# Substitutions in a minibinder against a Nocardia cupin

A loop methionine, flanked by arginine and serine, offers a greasy foothold amid the many charges of this site on a Nocardia cupin. The binder is a helical protein of 87 residues. All structures here are computed, and every change in binding is a model's prediction, not a measurement.

Target sequence: MSQTPIDLFDSGLHFRPDGNVRAGERRMSTGSDGWQLATFHVETNADVHADHWEVHPSSEEAVCCLSGAMRLYLRPEHPGDDETMVHLTSGTAYVVPRGRWHRIELDQPSDIMSIGLRGGTRREPVARSVAE

Starting binder: MSRRRESERTRRRRRRILRRFISAFRRILRKGPDPDDLRELIREIEDFIYELDDDEDLDEEDEEIVDELDRLLNRLQRLLRRVRRQN

Folding the sequences together gives this model.
């Protein structure tokens, strides 16, 4: 039993299938047996990889804005579909459906909390208009 | 030649890359940590972790390398946060 509160900006929380919760390193890689809560302080679009789409095939992902402001985009599933954009401000969250490609752009420095399973996460660059 | 031999070469290359990241971190520390330098190294490590995560044939030794990368990444993120708060 921990006697010291966990600094969420230094450590993640791992929610194991057996019901135990453990503090540990925030994991970006696969292989976890359970859900992870990871919190990051971000200040720039580079910090949130705004130039890449990301997808988590193993779970939905809760993306929470603890402070600041950001825009979460869901990539259109089919040609011709509208892009979905969600504003997240302090105290709000969005649940990204399993298998949906998404990305974030910051409106200001923010604190983000992510809750999900990391298995099989993939990235693709955002297609850019290239002047020829 | 053999799959075992190819796997060993791949693991040695991955360890070499990890050592290069550790050396880069040490250089940043000696120079005086700058947020842009830290962010760049964080990005490189993240890109490499994603590359490894795409490999469905990772063995236990490869997973140890990924664990070391995650630990290094967390150290960099903690340092970046501290440097940003002081500036």
């Amino acid at each position: 039993m921990s006697q010291t509160p966990i600094d969420l900006f230094d450590s993640g929380l791992h929610f194991r299938p057996d019901g135990n919760v453990r503090a540990g390193e925030r994991r970006m890689s696969t292989g976890s047996d359970g859900w992870q809560l990871a919190t990051f302080h971000v200040e720039t679009n580079a910090d949130v990889h705004a130039d890449h789409w990301e997808v988590h095939p193993s779970s939905e992902e809760a993306v929470c804005c603890l402070s600041g402001a950001m825009r979460l985009y869901l990539r259109p599933e089919h040609p011709g579909d509208d892009e979905t954009m969600v504003h997240l401000t302090s105290g709000t969250a969005y649940v990204v459906p399993r298998g949906r490609w998404h990305r974030i752009e910051l409106d200001q420095p923010s604190d983000i909390m992510s809750i999900g399973l990391r298995g099989g996460t993939r990235r693709e660059p955002v297609a850019r208009s290239v002047a020829e | 030649m053999s799959r075992r031999r190819e796997s060993e070469r791949t693991r040695r290359r991955r360890r070499r890359i990890l050592r290069r990241f550790i050396s880069a971190f040490r250089r940043i520390l000696r120079k005086g940590p700058d947020p842009d330098d830290l962010r760049e190294l964080i990005r490189e490590i993240e890109d490499f972790i994603y590359e490894l995560d795409d490999d469905e044939d990772l063995d236990e030794e490869d997973e140890e390398i990924v664990d070391e990368l995650d630990r290094l990444l967390n150290r960099l993120q903690r340092l970046l946060r501290r440097v940003r708060r002081q500036n």

The binder's second and third helices meet the loop around that methionine, M28. Substitution positions always refer to the binder, and residues written like M28 belong to the target unless marked otherwise.

## Trial 1

Do E to K at position 56, N to D at 74 and R to K at 78 compromise predicted recognition? No, it is about the same, so the start remains the running best. In the third helix, aspartate 74 trades hydrogen bonds with R26 for a salt bridge. Lysine 78 holds D10 but loses the bridge to E25, while loop position 56 makes no lasting contact.

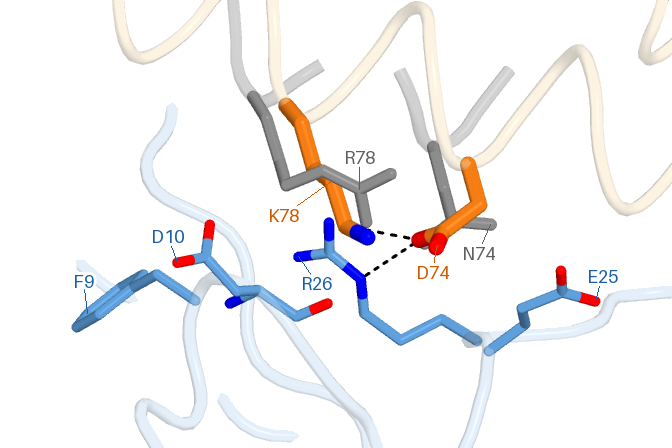
Positions 74 (N to D) and 78 (R to K) near D10, E25 and R26, with old side chains gray, new ones orange and target residues blue. In every panel, a dashed line is a polar contact in that particular model; only those that persist from model to model count as bonds in the text.

## Trial 2

With V to I at position 66, R to N at 81 and R to I at 84, is predicted binding stronger or weaker? Much weaker. The arginines had bridged to D7 and D10 from position 81, and to E43 and D47 from 84. Their neutral replacements only graze the target, as does either residue at 66. Losing both charges beside this acidic patch probably hurts.

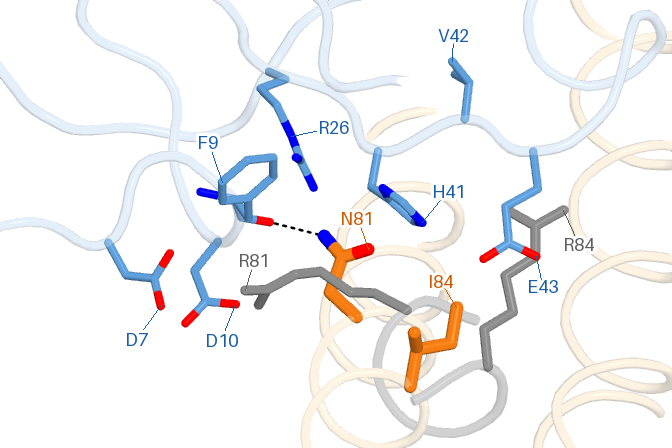
Positions 81 (R to N) and 84 (R to I) near D7, D10 and E43.

## Trial 3

My colleague expects poorer binding from D to H at position 55, E to K at 63 and D to N at 70; does the model agree? No, predicted binding is comparable, and the running best stays. Positions 55 and 63 have no stable target contact. Asparagine 70 preserves the hydrogen bonds to S29 and the M28 backbone, suggesting that these need no charge.

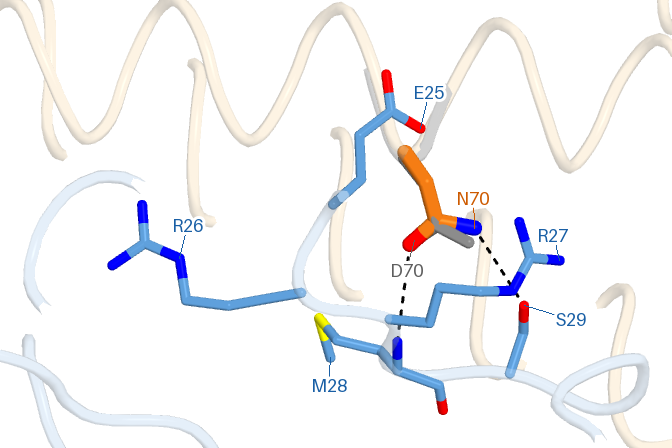
Position 70 (D to N) beside R27, M28 and S29.

## Trial 4

Would ordering R to Q at position 71, N to H at 74 and R to E at 78 give me a better predicted binder? No, a far worse one. The model cannot place it reliably, so its contacts are unknown. The original residues met E25, R26 and D10, and glutamate 78 might be repelled by the two acids.

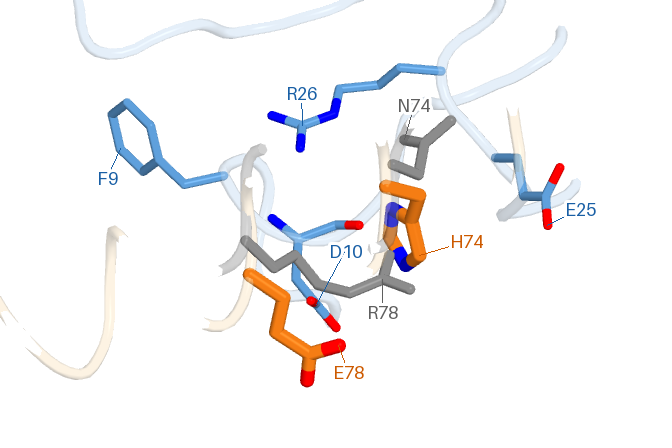
Positions 74 (N to H) and 78 (R to E) with D10, E25 and R26.

## Trial 5

Do R to N at position 43 and Q to F at 77 compromise modelled recognition? No, it improves, and this becomes the running best. Glutamine 77 touched F40, whereas phenylalanine also reaches R26 and M28, plausibly burying more nonpolar surface. In the second helix, asparagine 43 gives up a salt bridge to D51 but removes a positive charge near R123. Either substitution could be responsible.

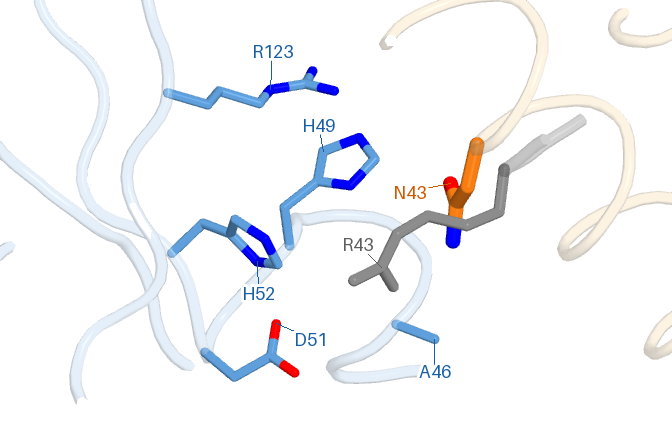
Position 43 (R to N) near H49, D51 and R123.

## Trial 6

With E to Q at position 46, D to E at 70 and R to K at 85, would you predict a stronger or weaker binder? Stronger, so all three carry forward. Glutamine 46 loses a salt bridge to R123 but keeps its hydrogen bond to H49 and leans against M28. The longer glutamate 70 bonds to the backbone of S29 as well as M28, perhaps fitting the loop better. Position 85 makes no lasting contact.

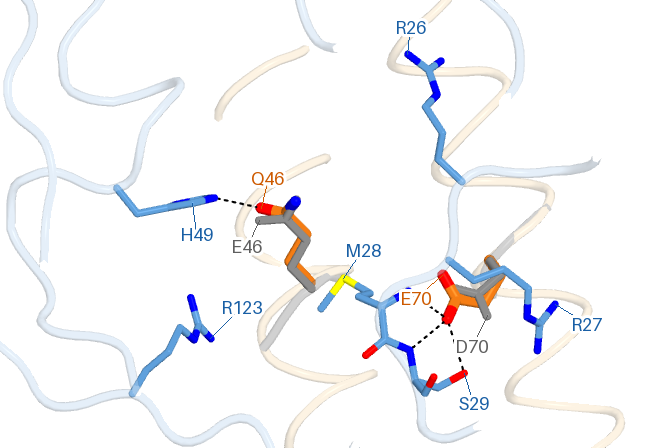
Positions 46 (E to Q) and 70 (D to E) around M28, S29 and H49.

## Trial 7

Is my colleague's expectation of poorer binding borne out for F to I at position 77, R to Y at 81 and R to E at 84? Yes, predicted binding falls. Isoleucine 77 keeps F40 but loses R26. Tyrosine 81 lies against F9 and H41 without arginine's salt bridges, and glutamate 84 turns attraction to E43 into likely repulsion.

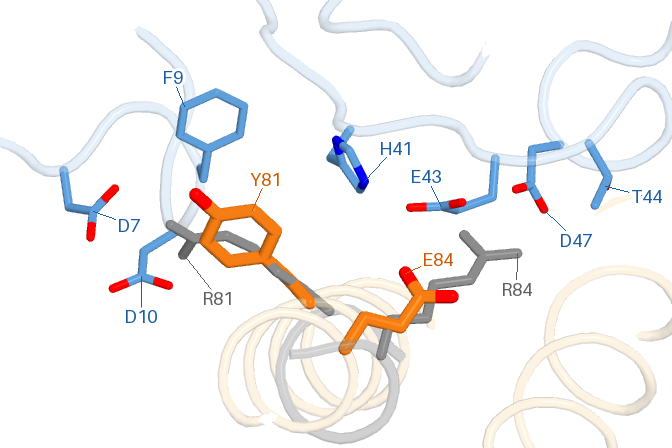
Positions 81 (R to Y) and 84 (R to E) near F9, H41 and E43.

## Trial 8

Would D to E at position 67, E to T at 70 and R to Q at 71 buy me a better binder? No, the prediction is about equal, and the running best stands. Glutamate 67 preserves the bridge to R27, and position 71 still just brushes E25. Threonine 70 touches R27 but drops the hydrogen bonds to M28 and S29, so these appear dispensable here.

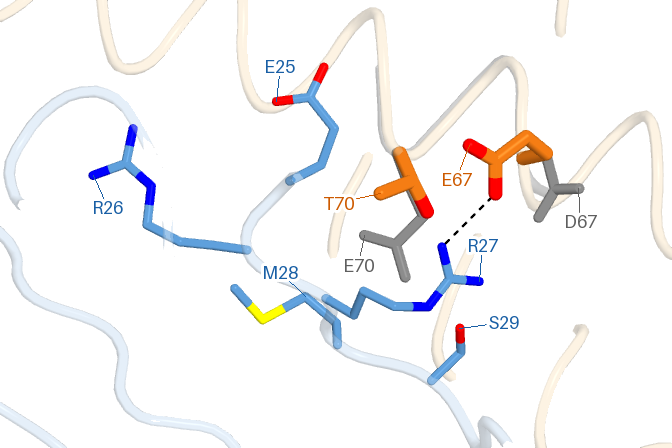
Positions 67 (D to E) and 70 (E to T) beside R27, M28 and S29.

## Trial 9

Is predicted recognition compromised by Q to H at position 46, D to W at 67 and R to H at 78? Yes, severely. Histidine 46 retains M28 and H49, but tryptophan 67 cannot form a salt bridge with R27, and histidine 78 keeps D10 while losing E25. The binder also shifts on the target, making blame hard to assign.

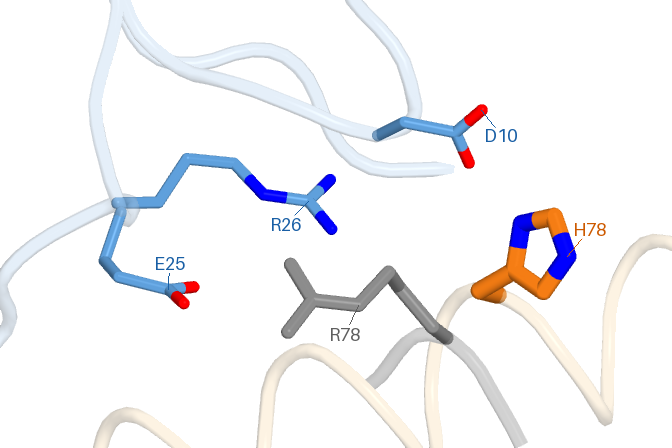
Position 78 (R to H) near D10, E25 and R26.

## Trial 10

Given Q to V at position 46, Y to K at 50 and R to N at 78, is modelled binding stronger or weaker? Weaker. Valine 46 touches H49 but cannot hydrogen bond to it. Lysine 50 bonds to the M28 backbone, yet replaces a ring that lay against M28, T121 and R123. Asparagine 78 gains a hydrogen bond to R26 but loses the bridge to E25.

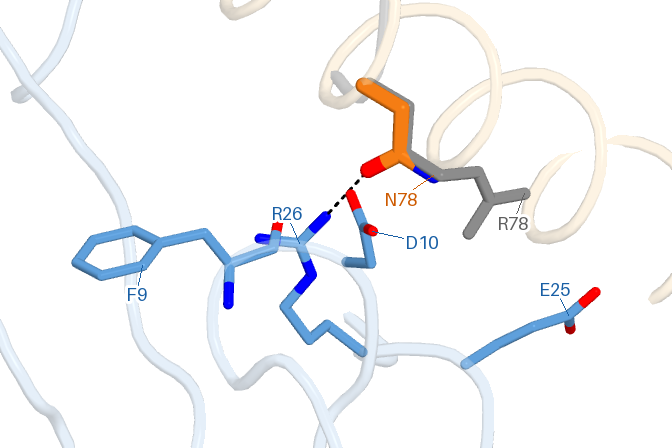
Position 78 (R to N) near D10, E25 and R26.

## Trial 11

My colleague suspects that I to E at position 17, E to N at 70 and R to H at 81 weaken binding; what is the prediction? Binding is indeed predicted to be far poorer. Asparagine 70 loses the S29 backbone bond, and histidine 81 keeps F9 but abandons D7 and D10. Position 17 does not engage the target, though a charge there might disturb the binder's fold.

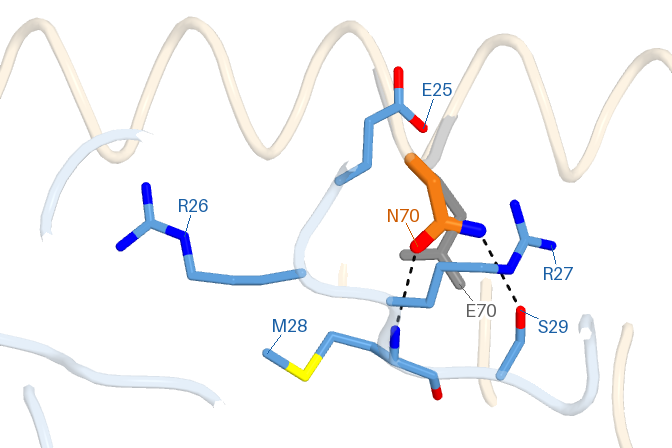
Position 70 (E to N) beside R27, M28 and S29.

## Trial 12

Would ordering Y to W at position 50, D to E at 53 and R to N at 81 improve my binder? Yes, predicted binding improves, making this the running best. Tryptophan's larger ring adds H49 to tyrosine's contacts with M28, T121 and R123. Glutamate 53 keeps the T30 backbone bond but loses the side-chain one. Unlike in trial 2, asparagine 81 hydrogen bonds to D7 and D10, so its effect seems to depend on context.

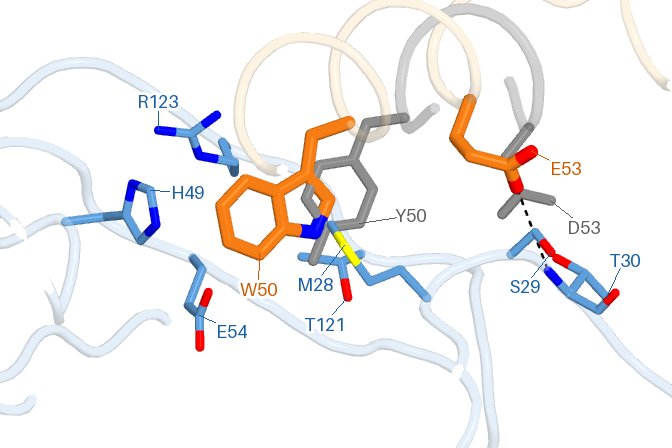
Positions 50 (Y to W) and 53 (D to E) near M28, T30, H49 and R123.

## Trial 13

Does computed recognition suffer from I to R at position 22, Q to L at 46 and E to N at 70? Yes, it declines. Leucine 46 cannot hydrogen bond to H49, asparagine 70 loses R27 and the S29 backbone, and the binder's W50 slips off M28 and T121. Position 22 stays out of the interface.

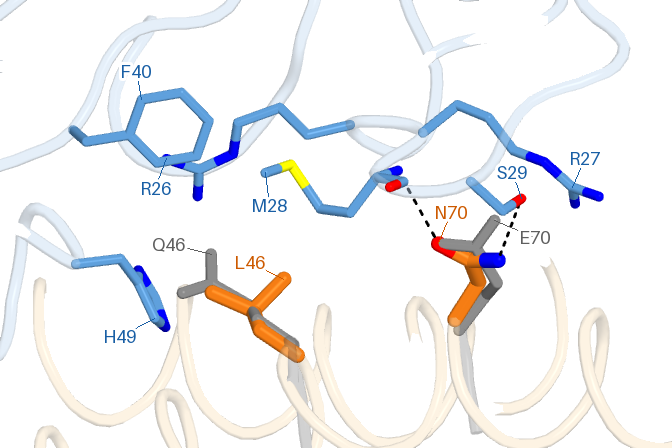
Positions 46 (Q to L) and 70 (E to N) around R27, M28 and H49.

## Trial 14

With D to S at position 47, E to D at 53 and F to Y at 77, is the predicted binder stronger or weaker? Neither, and the running best is kept. Serine 47 gives up bonds to H49 and R123, while aspartate 53 regains the T30 side chain, possibly compensating. Tyrosine 77 meets R26 and F40 just as phenylalanine does.

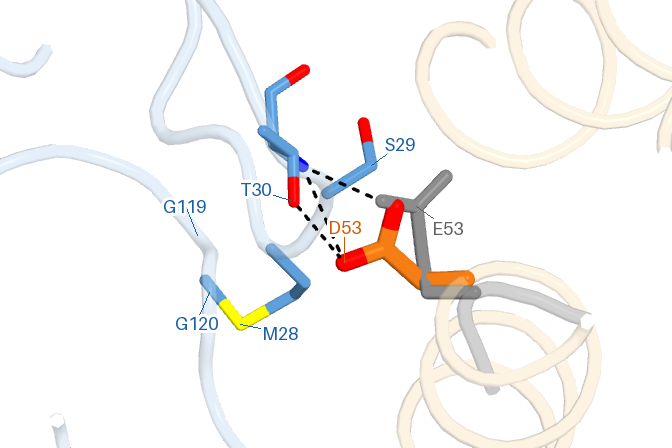
Position 53 (E to D) beside S29 and T30.

## Trial 15

Does the model share my colleague's doubts about I to F at position 49, E to L at 70 and R to Q at 84? Yes, it predicts much weaker binding. Positions 49 and 84 keep their partners, M28 and H41. Leucine 70 forfeits the loop hydrogen bonds and the R27 salt bridge, and the binder's D67 also loses R27. Since threonine was tolerated at 70, leucine's greasy bulk may matter more than the missing hydrogen bonds.

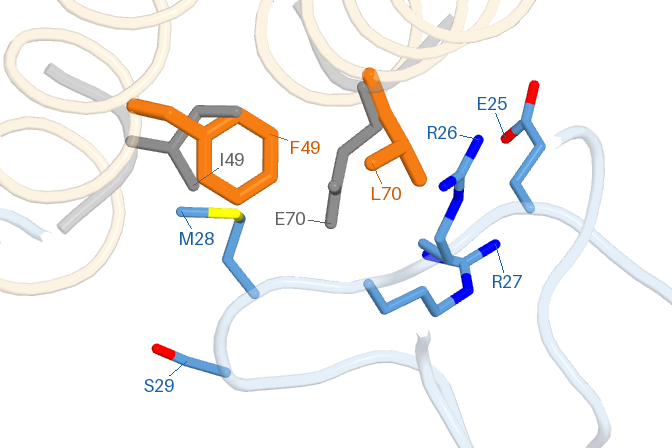
Positions 49 (I to F) and 70 (E to L) around R27, M28 and S29.

## Trial 16

Would I get a better predicted binder from R to S at position 39, Q to V at 46 and E to F at 70? No, a worse one. Serine 39 loses the salt bridge to the target's D47. Valine 46 and phenylalanine 70 still touch M28, but neither can replace the polar bonds to H49, R27 and the loop backbone.

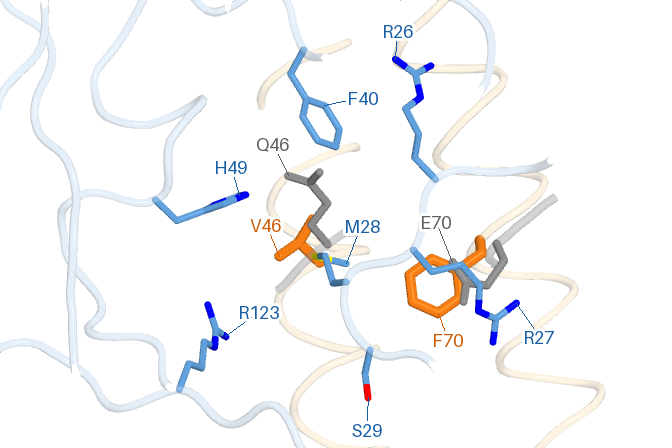
Positions 46 (Q to V) and 70 (E to F) around R27, M28 and H49.

## What does this target want?

The overall best is the trial 12 design, which also carries the substitutions of trials 5 and 6. Its modelled interface is confident, and its predicted binding is far better than the start's.

Final binder: MSRRRESERTRRRRRRILRRFISAFRRILRKGPDPDDLRELINEIQDFIWELEDDEDLDEEDEEIVDELERLLNRLFRLLNRVRKQN

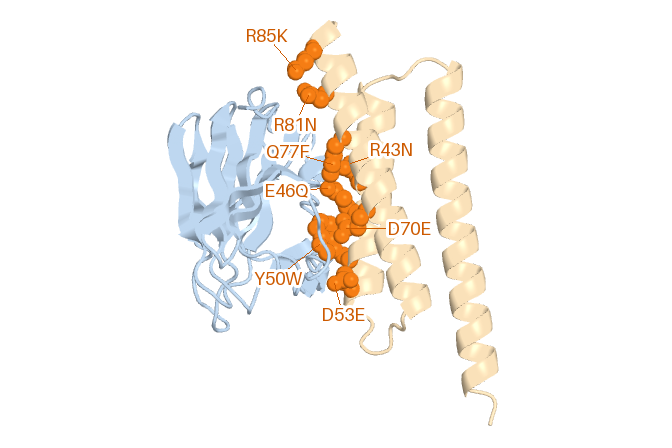
The final complex, with the target pale blue, the binder pale orange and substituted side chains as orange spheres.

Because substitutions come in groups, each position's role is an inference. The predictions favor aromatic rings at two places: tryptophan at 50, against M28, H49, T121 and R123, and phenylalanine or tyrosine at 77, against R26 and F40. Around them they favor polar side chains: glutamine at 46 for H49, an acid at 53 for the T30 backbone, an acid at 67 for R27, and glutamate at 70 for the M28 loop, though threonine is tolerated.

Toward the target's acidic residues, the predictions favor arginine at 39 and 84, arginine or lysine at 78, and arginine or a well-placed asparagine at 81. They disfavor designs with nonpolar residues at 46 or 70, acids at 78 or 84, or both arginines at 81 and 84 removed together.